# Minibinder design against a Streptococcus phage transcriptional repressor

The target was a phage transcriptional repressor from Streptococcus.

Target sequence: MQVETIELPVDYDADFVIPVYGDSMEPDYHSGDYVFVKLSVELVDGDIGVFEYYGDAYIKQLLINNEGAFLHSLNDKYSDIQIDRDSDFRIIGEVMGSYREN

Starting binder sequence: SEIEEKLQEMAEKLEKLGLTKGEILRFGVLGAMYLKSPKLAEKYEEFLEKIKEAKKKGELDDLYEEAYEEVKDYDDENELVVFTPQN

Predicted structure:
Amino acid sequence: MQVETIELPVDYDADFVIPVYGDSMEPDYHSGDYVFVKLSVELVDGDIGVFEYYGDAYIKQLLINNEGAFLHSLNDKYSDIQIDRDSDFRIIGEVMGSYREN
Amino acid sequence: SEIEEKLQEMAEKLEKLGLTKGEILRFGVLGAMYLKSPKLAEKYEEFLEKIKEAKKKGELDDLYEEAYEEVKDYDDENELVVFTPQN
């Protein structure tokens, strides 16, 4: 785990930052983007969040409907992951915004 | 900075305790919230000991909830911590 600090005139209500890895949230987020995250233990249907799932952290969209709860990738190449009561799953926070450094 | 050094050391300690990458991120964020708040910074070392005990007892989720409630409402200065997982 590498740790850095940044100081911004921040418009976001956020607690920490993580990078986006991979292409599962394209076209909205690209690998190398940074997301601003607000620490939270509850999210609602449609929120983009940061989640712990079976020991790893992921950026996904939470979908909740009459069929259940799902971790949804915005990139159509990826299948949804269904979350149930026995899943090793935790909500870490809500994505409040993103930026790309050039 | 002092915060960066402490959190890097924390991540290494948590890895040695056998926490997963997700757990290290979750608890590292809480550690950052303690360190950024003048009122809570003195509790940081106590928090590290609580993680060690909670890992032994299988109570990490209970500790996370307790610590989250303690830190969630604190305003910090305009400094954000960037966590870059190793993979």

All structures and binding effects described here were predicted by a model, and none was measured experimentally.

## Candidate 1

With A11->K/K39->E/L80->A/T84->R, predicted binding was weaker than for the starting design, the first parent. L80, on the binder's strand, had rested against target I6, D15, V17 and F36. Alanine kept the backbone hydrogen bond to target I6 but touched L8 and F16 instead. The smaller hydrophobic side chain may have cost more than binder R84 gained from new salt bridges to target E4 and E101, although no mutation was tested alone.

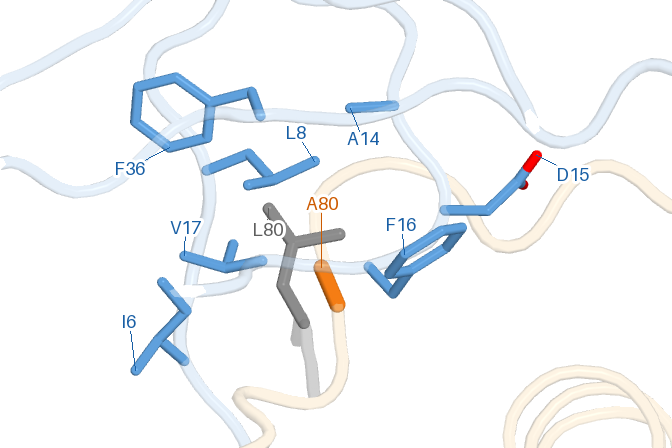
L80->A near target I6, V17 and F36, with the old side chain gray, the new one orange and target residues blue. The close-ups each come from a single predicted structure, whose polar contacts are dashed; a bond that most other predictions lack is treated as absent in the text.

## Candidate 2

L7->N/M33->R/Y68->F/T84->N was predicted to diminish binding greatly. Binder Y68 had covered target L39, S40 and V41, whereas phenylalanine, lacking the hydroxyl, reached only L39. In the binder's first helix, N7 put a polar group against hydrophobic target V3, and binder E4 lost part of its hold on target T5. These changes plausibly outweighed a new salt bridge from binder R33 to target D15 and a new contact from binder N84 to target P19.

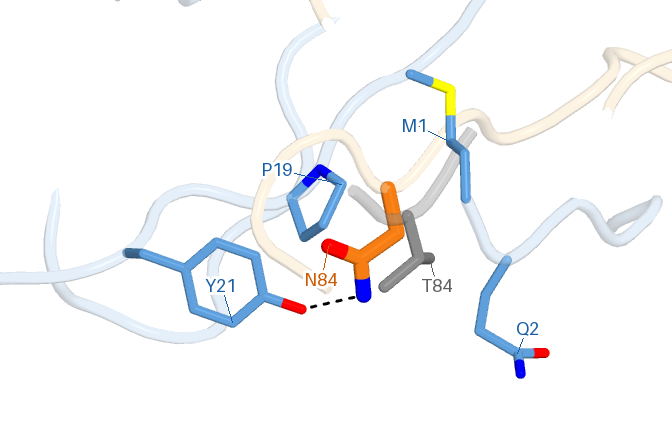
T84->N beside target Q2, P19 and Y21.

## Candidate 3

V29->I/L80->I/F83->M/Q86->Y gave much weaker predicted binding. Binder I80 no longer lay against the side chains of target I6 and F36, M83 lost target F16, and Y86 left target M1 and only grazed Y21. Binder I29 kept valine's partners. Both strand mutations were hydrophobic, suggesting that side-chain shape mattered here as well as hydrophobicity.

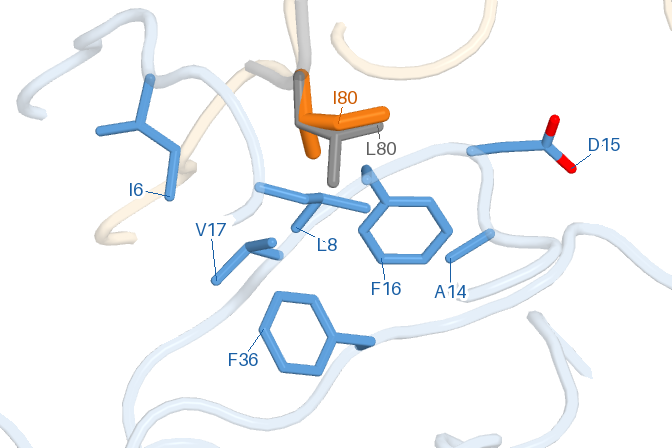
L80->I among target I6, L8, F16, V17 and F36.

## Candidate 4

Q8->A/E23->D/M33->A/N87->D left predicted binding about the same, and the parent was kept. Binder A8 could not make glutamine's hydrogen bonds to the backbone of target M1 and V3, and A33 gave up the contact with target D15. Binder D23 remained an acid near target E52, while position 87 stayed off the interface. The original contacts of binder Q8 and M33 therefore appeared dispensable.

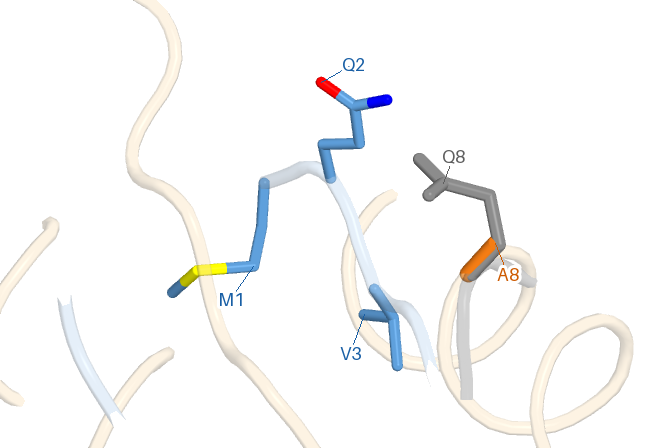
Q8->A next to target M1, Q2 and V3.

## Candidate 5

For L80->Y/V82->N, predicted binding was much weaker. Both binder strand positions gained hydrogen bonds: Y80 to target D11 and the Y12 backbone, and N82 to target E4. However, neither side chain still rested on target I6, and N82 also lost target Y34. The polar bonds probably could not repay the lost hydrophobic contact, since polar groups must shed water to enter an interface.

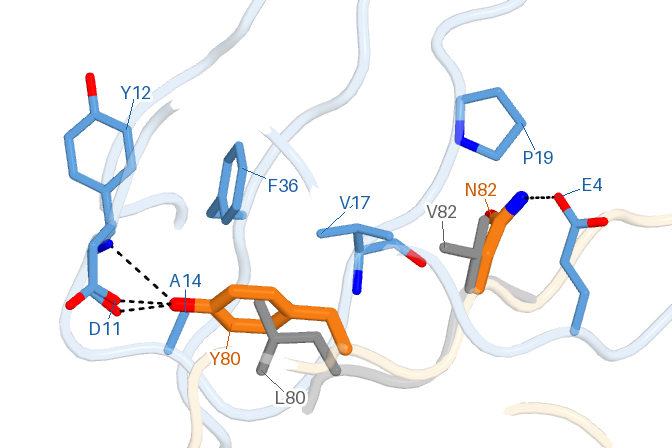
L80->Y/V82->N with target E4, D11, Y12, V17 and F36.

## Candidate 6

A11->W/R26->K/M33->L/N87->D was predicted to diminish binding sharply. In the binder's second helix, K26 retained arginine's salt bridge to target E52 but no longer reached I92. The bulky binder W11 still touched target M1, while binder I24 and L25 lost it. The shorter side chain at 26 or crowding around target M1 could each have contributed, and new binder contacts from Y64 and E65 to target R90 did not make up the difference.

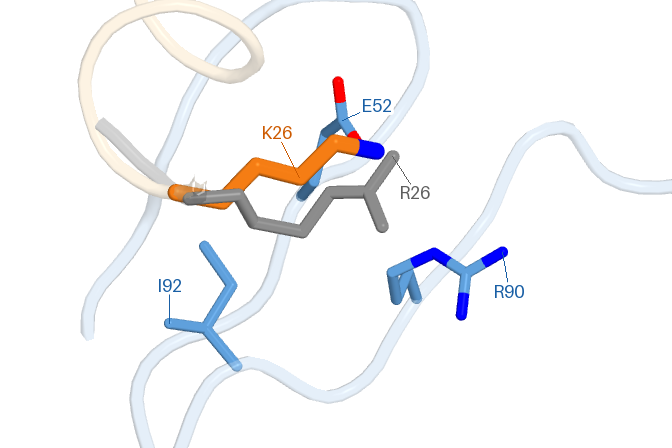
R26->K facing target E52, R90 and I92.

## Candidate 7

D61->S/E79->L made no appreciable difference to predicted binding and was not carried forward. Binder S61 replaced a salt bridge to target R90 with a hydrogen bond. Binder L79 lost glutamate's hydrogen bond to target T5 and leaned on E7 instead. Neither acid seemed essential, though new contacts elsewhere, including binder Y64 against target R90, may have compensated.

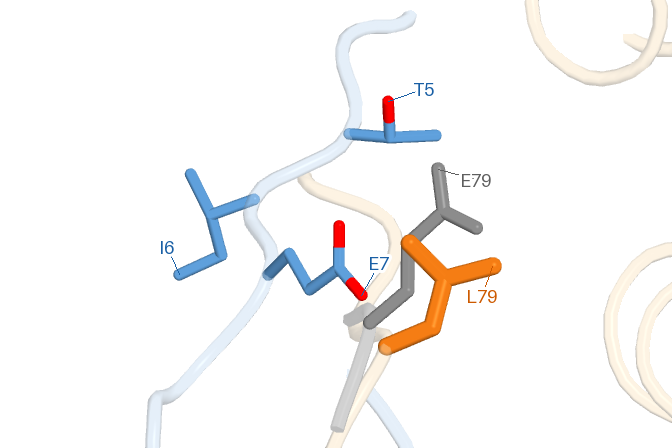
E79->L alongside target T5, I6 and E7.

## Candidate 8

After K36->F/V81->N/V82->H/N87->W, predicted binding was far weaker. The binder could not be placed reliably, so its new contacts were unknown. In the parent, binder V81 and V82 made backbone hydrogen bonds with target V17 and E4, respectively, and the V82 side chain sat among target I6, V17 and Y34. A larger, polar histidine may have fitted poorly there. Binder F36 also lacked the amine that had bonded to the target D15 backbone.

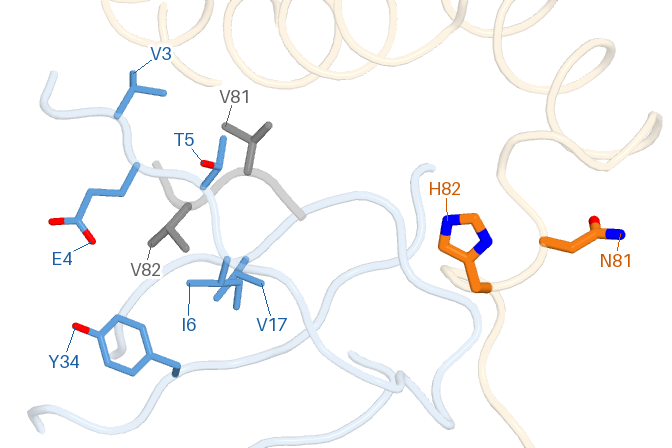
V81->N/V82->H overlaid on the parent's pose, near target E4, I6, V17 and Y34.

## Candidate 9

With E79->Q/Q86->Y, predicted binding was essentially unchanged, so the parent stayed. Binder Q79 touched target T5 and E7 without the former hydrogen bond to T5. In the binder's tail, Y86 left target M1 and only brushed Y21 and A57. Binder A11, L25 and P85 also lost touch with target M1, which suggested that some contacts around the target's N-terminus contributed little.

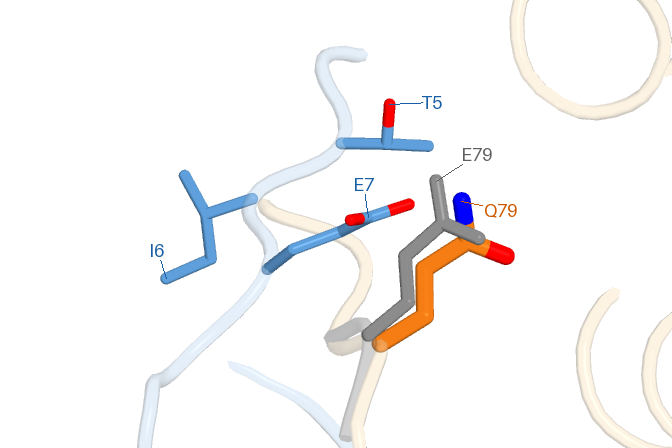
E79->Q beside target T5, I6 and E7.

## Candidate 10

E4->K/Y68->R/E79->M/F83->L made predicted binding much weaker. Binder K4 lost glutamate's hydrogen bonds to target T5 and settled against V3. Binder R68 held only target V41 of the patch that tyrosine had covered, and L83 lost target F16, while M79 remained against target T5. Removing the broad aromatic faces was a plausible cause, but could not be separated from the charge reversal at binder position 4.

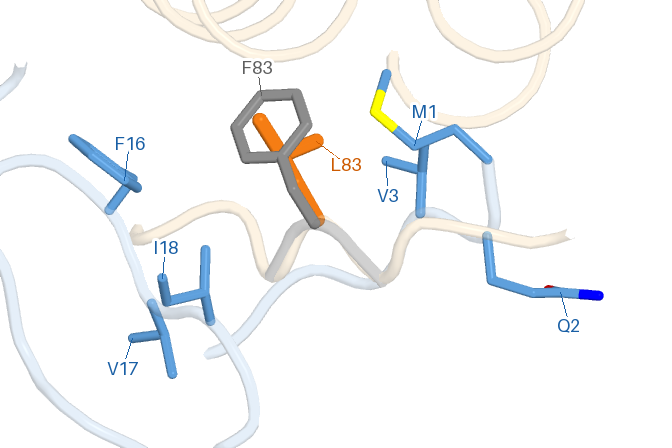
F83->L among target M1, V3, F16 and V17.

## Candidate 11

Q8->N/E79->Q was predicted to leave binding much as it was, and neither mutation was kept. The shorter binder N8 still bonded to the backbone of target V3, but not to that of M1. Binder Q79 again touched target T5 without a hydrogen bond. This agreed with the tolerance that both positions had shown earlier.

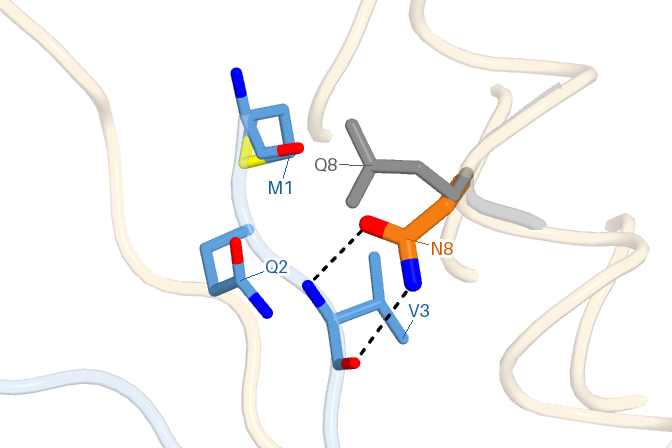
Q8->N near target M1, Q2 and V3.

## Candidate 12

With M33->K/T84->N, predicted binding was stronger, and this candidate became the parent. Binder M33 had simply rested against target D15, whereas lysine added a salt bridge to it and also touched L39. Binder N84 kept the backbone pairing with target Q2, while its side chain met P19 and hydrogen-bonded to Y21.

Either polar match could have supplied the gain. Candidate 2 had also carried N84 and a positive charge at 33, so its result may have come from its other mutations or from the different shape of arginine.

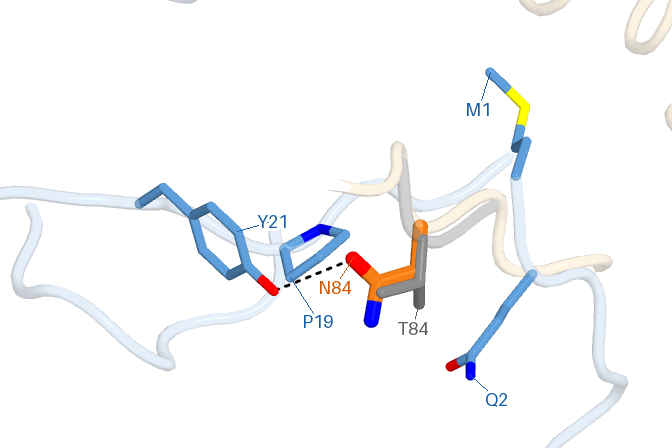
T84->N with target Q2, P19 and Y21.

## Candidate 13

Q8->K/I24->Q/A41->K/E65->Y was predicted to boost binding, and all four mutations passed into the new parent. In the binder's fourth helix, Y65 reached target V41, where glutamate had made no lasting contact. Binder K8 traded hydrogen bonds to the target backbone for packing against V3, Q24 stayed on target M1, and binder K41 lay off the interface. Binder A11 also gained target M1 and V3. Extra cover for hydrophobic target V41 was a reasonable explanation, though no variant isolated it.

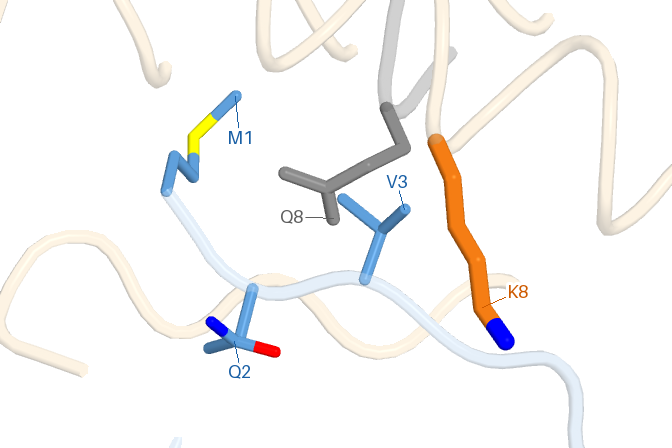
Q8->K beside target M1, Q2 and V3.

## Candidate 14

T20->F/Q24->V/V81->L/V82->K gave far weaker predicted binding than the new parent. No dependable complex emerged, leaving only the parent's contacts as evidence. Lysine at binder position 82 would have brought a charge into the hydrophobic site formed by target I6, V17 and Y34. Phenylalanine at 20 also removed the hydroxyl that had bonded to the target G55 backbone. Either could have disrupted docking.

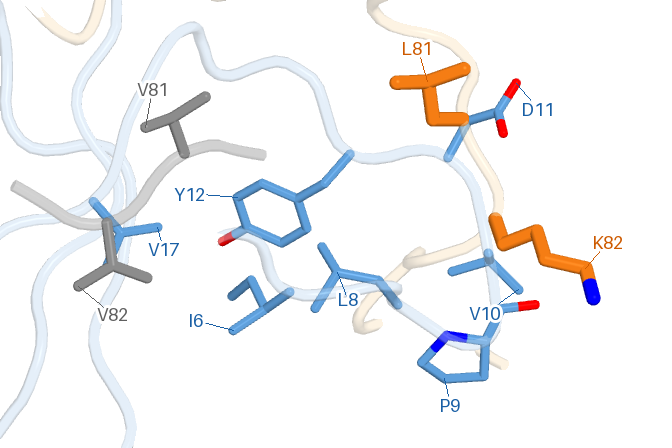
V81->L/V82->K superimposed on the parent's pose, with target I6, L8, Y12 and V17.

## Candidate 15

For E4->G/L25->M/D61->Y/Q86->S, predicted binding was much weaker. The binder's placement was too uncertain to read new contacts. In the parent, binder E4 had hydrogen-bonded to target T5, L25 had lain against target F16 and I18, and D61 had formed a salt bridge with target R90, while Q86 was marginal. Altering several of these patches together may have been too much, and glycine may also have loosened the first helix.

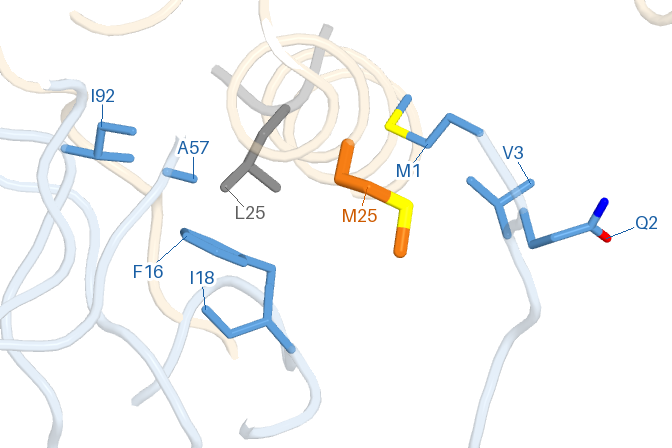
L25->M laid over the parent's pose, near target F16, I18, A57 and I92.

## Candidate 16

E4->K/E23->D/V82->P/F83->Q was predicted to diminish binding severely. The model gave no trustworthy arrangement, but strand chemistry offered a likely reason. Proline lacks the backbone amide hydrogen used in strand pairing, and binder V82 had paired with target E4. Glutamine at binder position 83 also replaced the ring that had lain among target M1, V3 and F16 with a polar group.

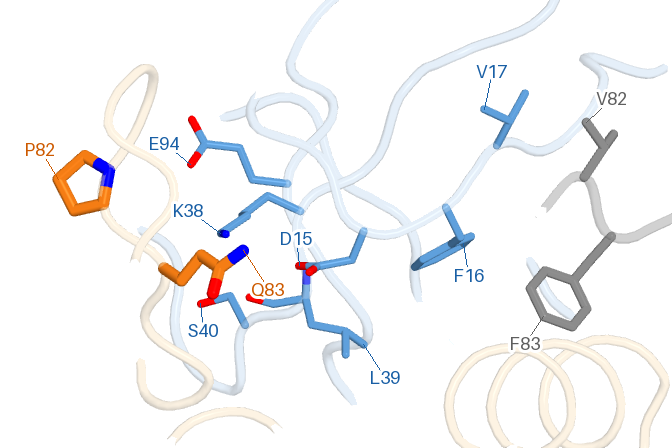
V82->P/F83->Q overlaid on the parent's pose, with target D15, F16, V17 and L39.

## Candidate 17

With E77->S/N84->I, predicted binding was weaker. In the loop before the binder's strand, S77 lost the backbone hydrogen bond that E77 had made with target Y12. Binder I84 still touched target Q2 and P19, but it lost Y21 and had no side-chain group able to bond to it. The result was consistent with useful polar contacts at either end of the strand, without showing which mattered more.

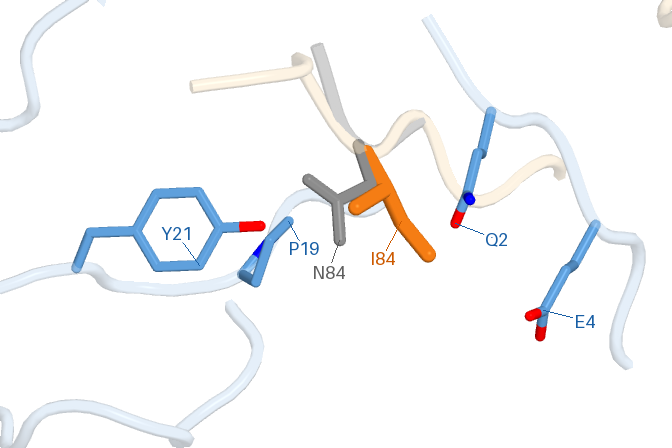
N84->I next to target Q2, P19 and Y21.

## Candidate 18

N78->Y/F83->L was predicted to diminish binding. Binder N78 had tied the loop to target L8 and D11 through hydrogen bonds and close contact, all of which disappeared with tyrosine. Binder L83 kept the same partners as phenylalanine, this time including target F16. The loop contacts were thus the more visible loss, although a poorer fit of leucine could not be excluded.

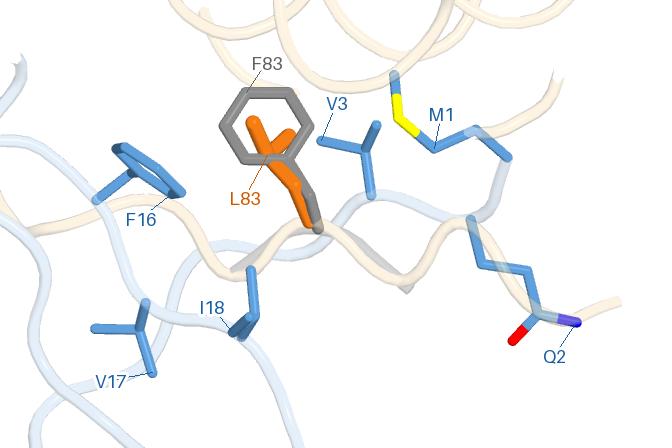
F83->L with target M1, V3, F16 and I18.

## Candidate 19

Q24->R/Y64->I led to much weaker predicted binding, and the parent was retained. Binder R24 only skimmed target M1, and I64 lost tyrosine's faint contacts with target L39 and I92. Binder T20 and E23 also lost hydrogen bonds to target G55 and E52, respectively, hinting at a shift near the start of the second helix. The small changes at the mutated positions did not themselves explain so large an effect.

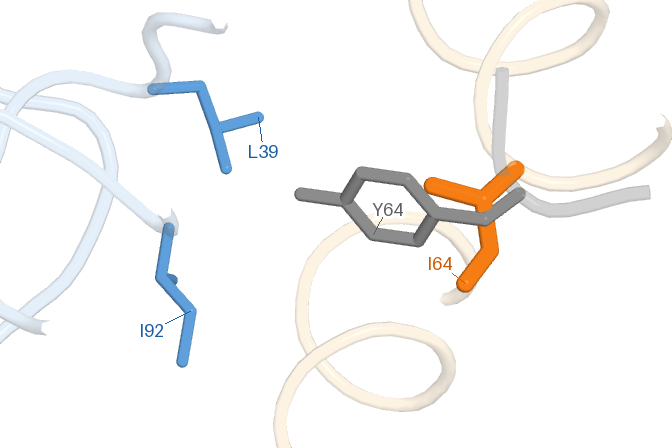
Y64->I near target L39 and I92.

## Final design

Candidate 13 was the best design overall, with much stronger predicted binding than the start and a confidently modelled interface. It carried Q8->K/I24->Q/M33->K/A41->K/E65->Y/T84->N.

Final binder sequence: SEIEEKLKEMAEKLEKLGLTKGEQLRFGVLGAKYLKSPKLKEKYEEFLEKIKEAKKKGELDDLYYEAYEEVKDYDDENELVVFNPQN

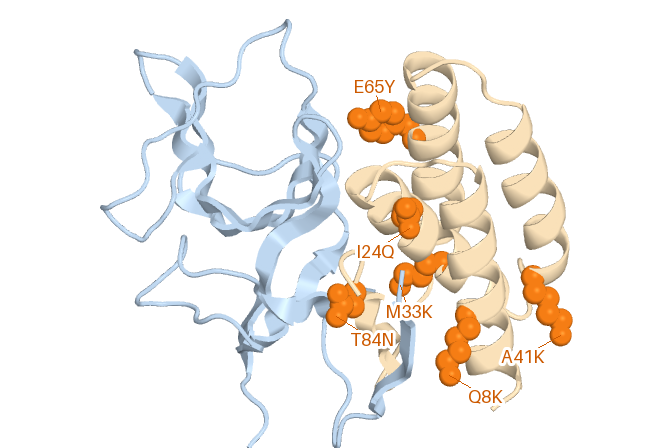
The whole final complex, with the target pale blue, the binder pale orange and side chains that differ from the start as orange spheres.

## What the predictions favored

The predictions favored a binder strand at positions 80 to 84, paired through its backbone with target Q2, E4, I6 and V17. Its preferred side chains were hydrophobic and closely fitted: L80 toward target V17 and F36, V82 among I6, V17 and Y34, and F83 against M1, V3 and F16. Asparagines suited the flanks, with binder N78 bonding to the target L8 backbone and N84 to target Y21.

On the binder's helices, the favored design offered K33 to target D15, R26 to target E52 and I92, and E4 as a hydrogen-bond partner for target T5. Hydrophobic binder L25 and V29 covered target F16, while aromatic Y65 and Y68 covered the target stretch from L39 to V41. Binder residues 20 to 22 held the target G55 backbone. Binder positions 8, 79, 86 and 87 appeared more tolerant of change.

The predictions argued most consistently against polar, charged or proline residues at binder position 82 and against replacing L80, F83 or Y68. Because mutations always came in groups, these preferences remained inferences. Overall, the models favored adding polar contacts around an intact hydrophobic strand and avoiding any that came at the expense of its packing.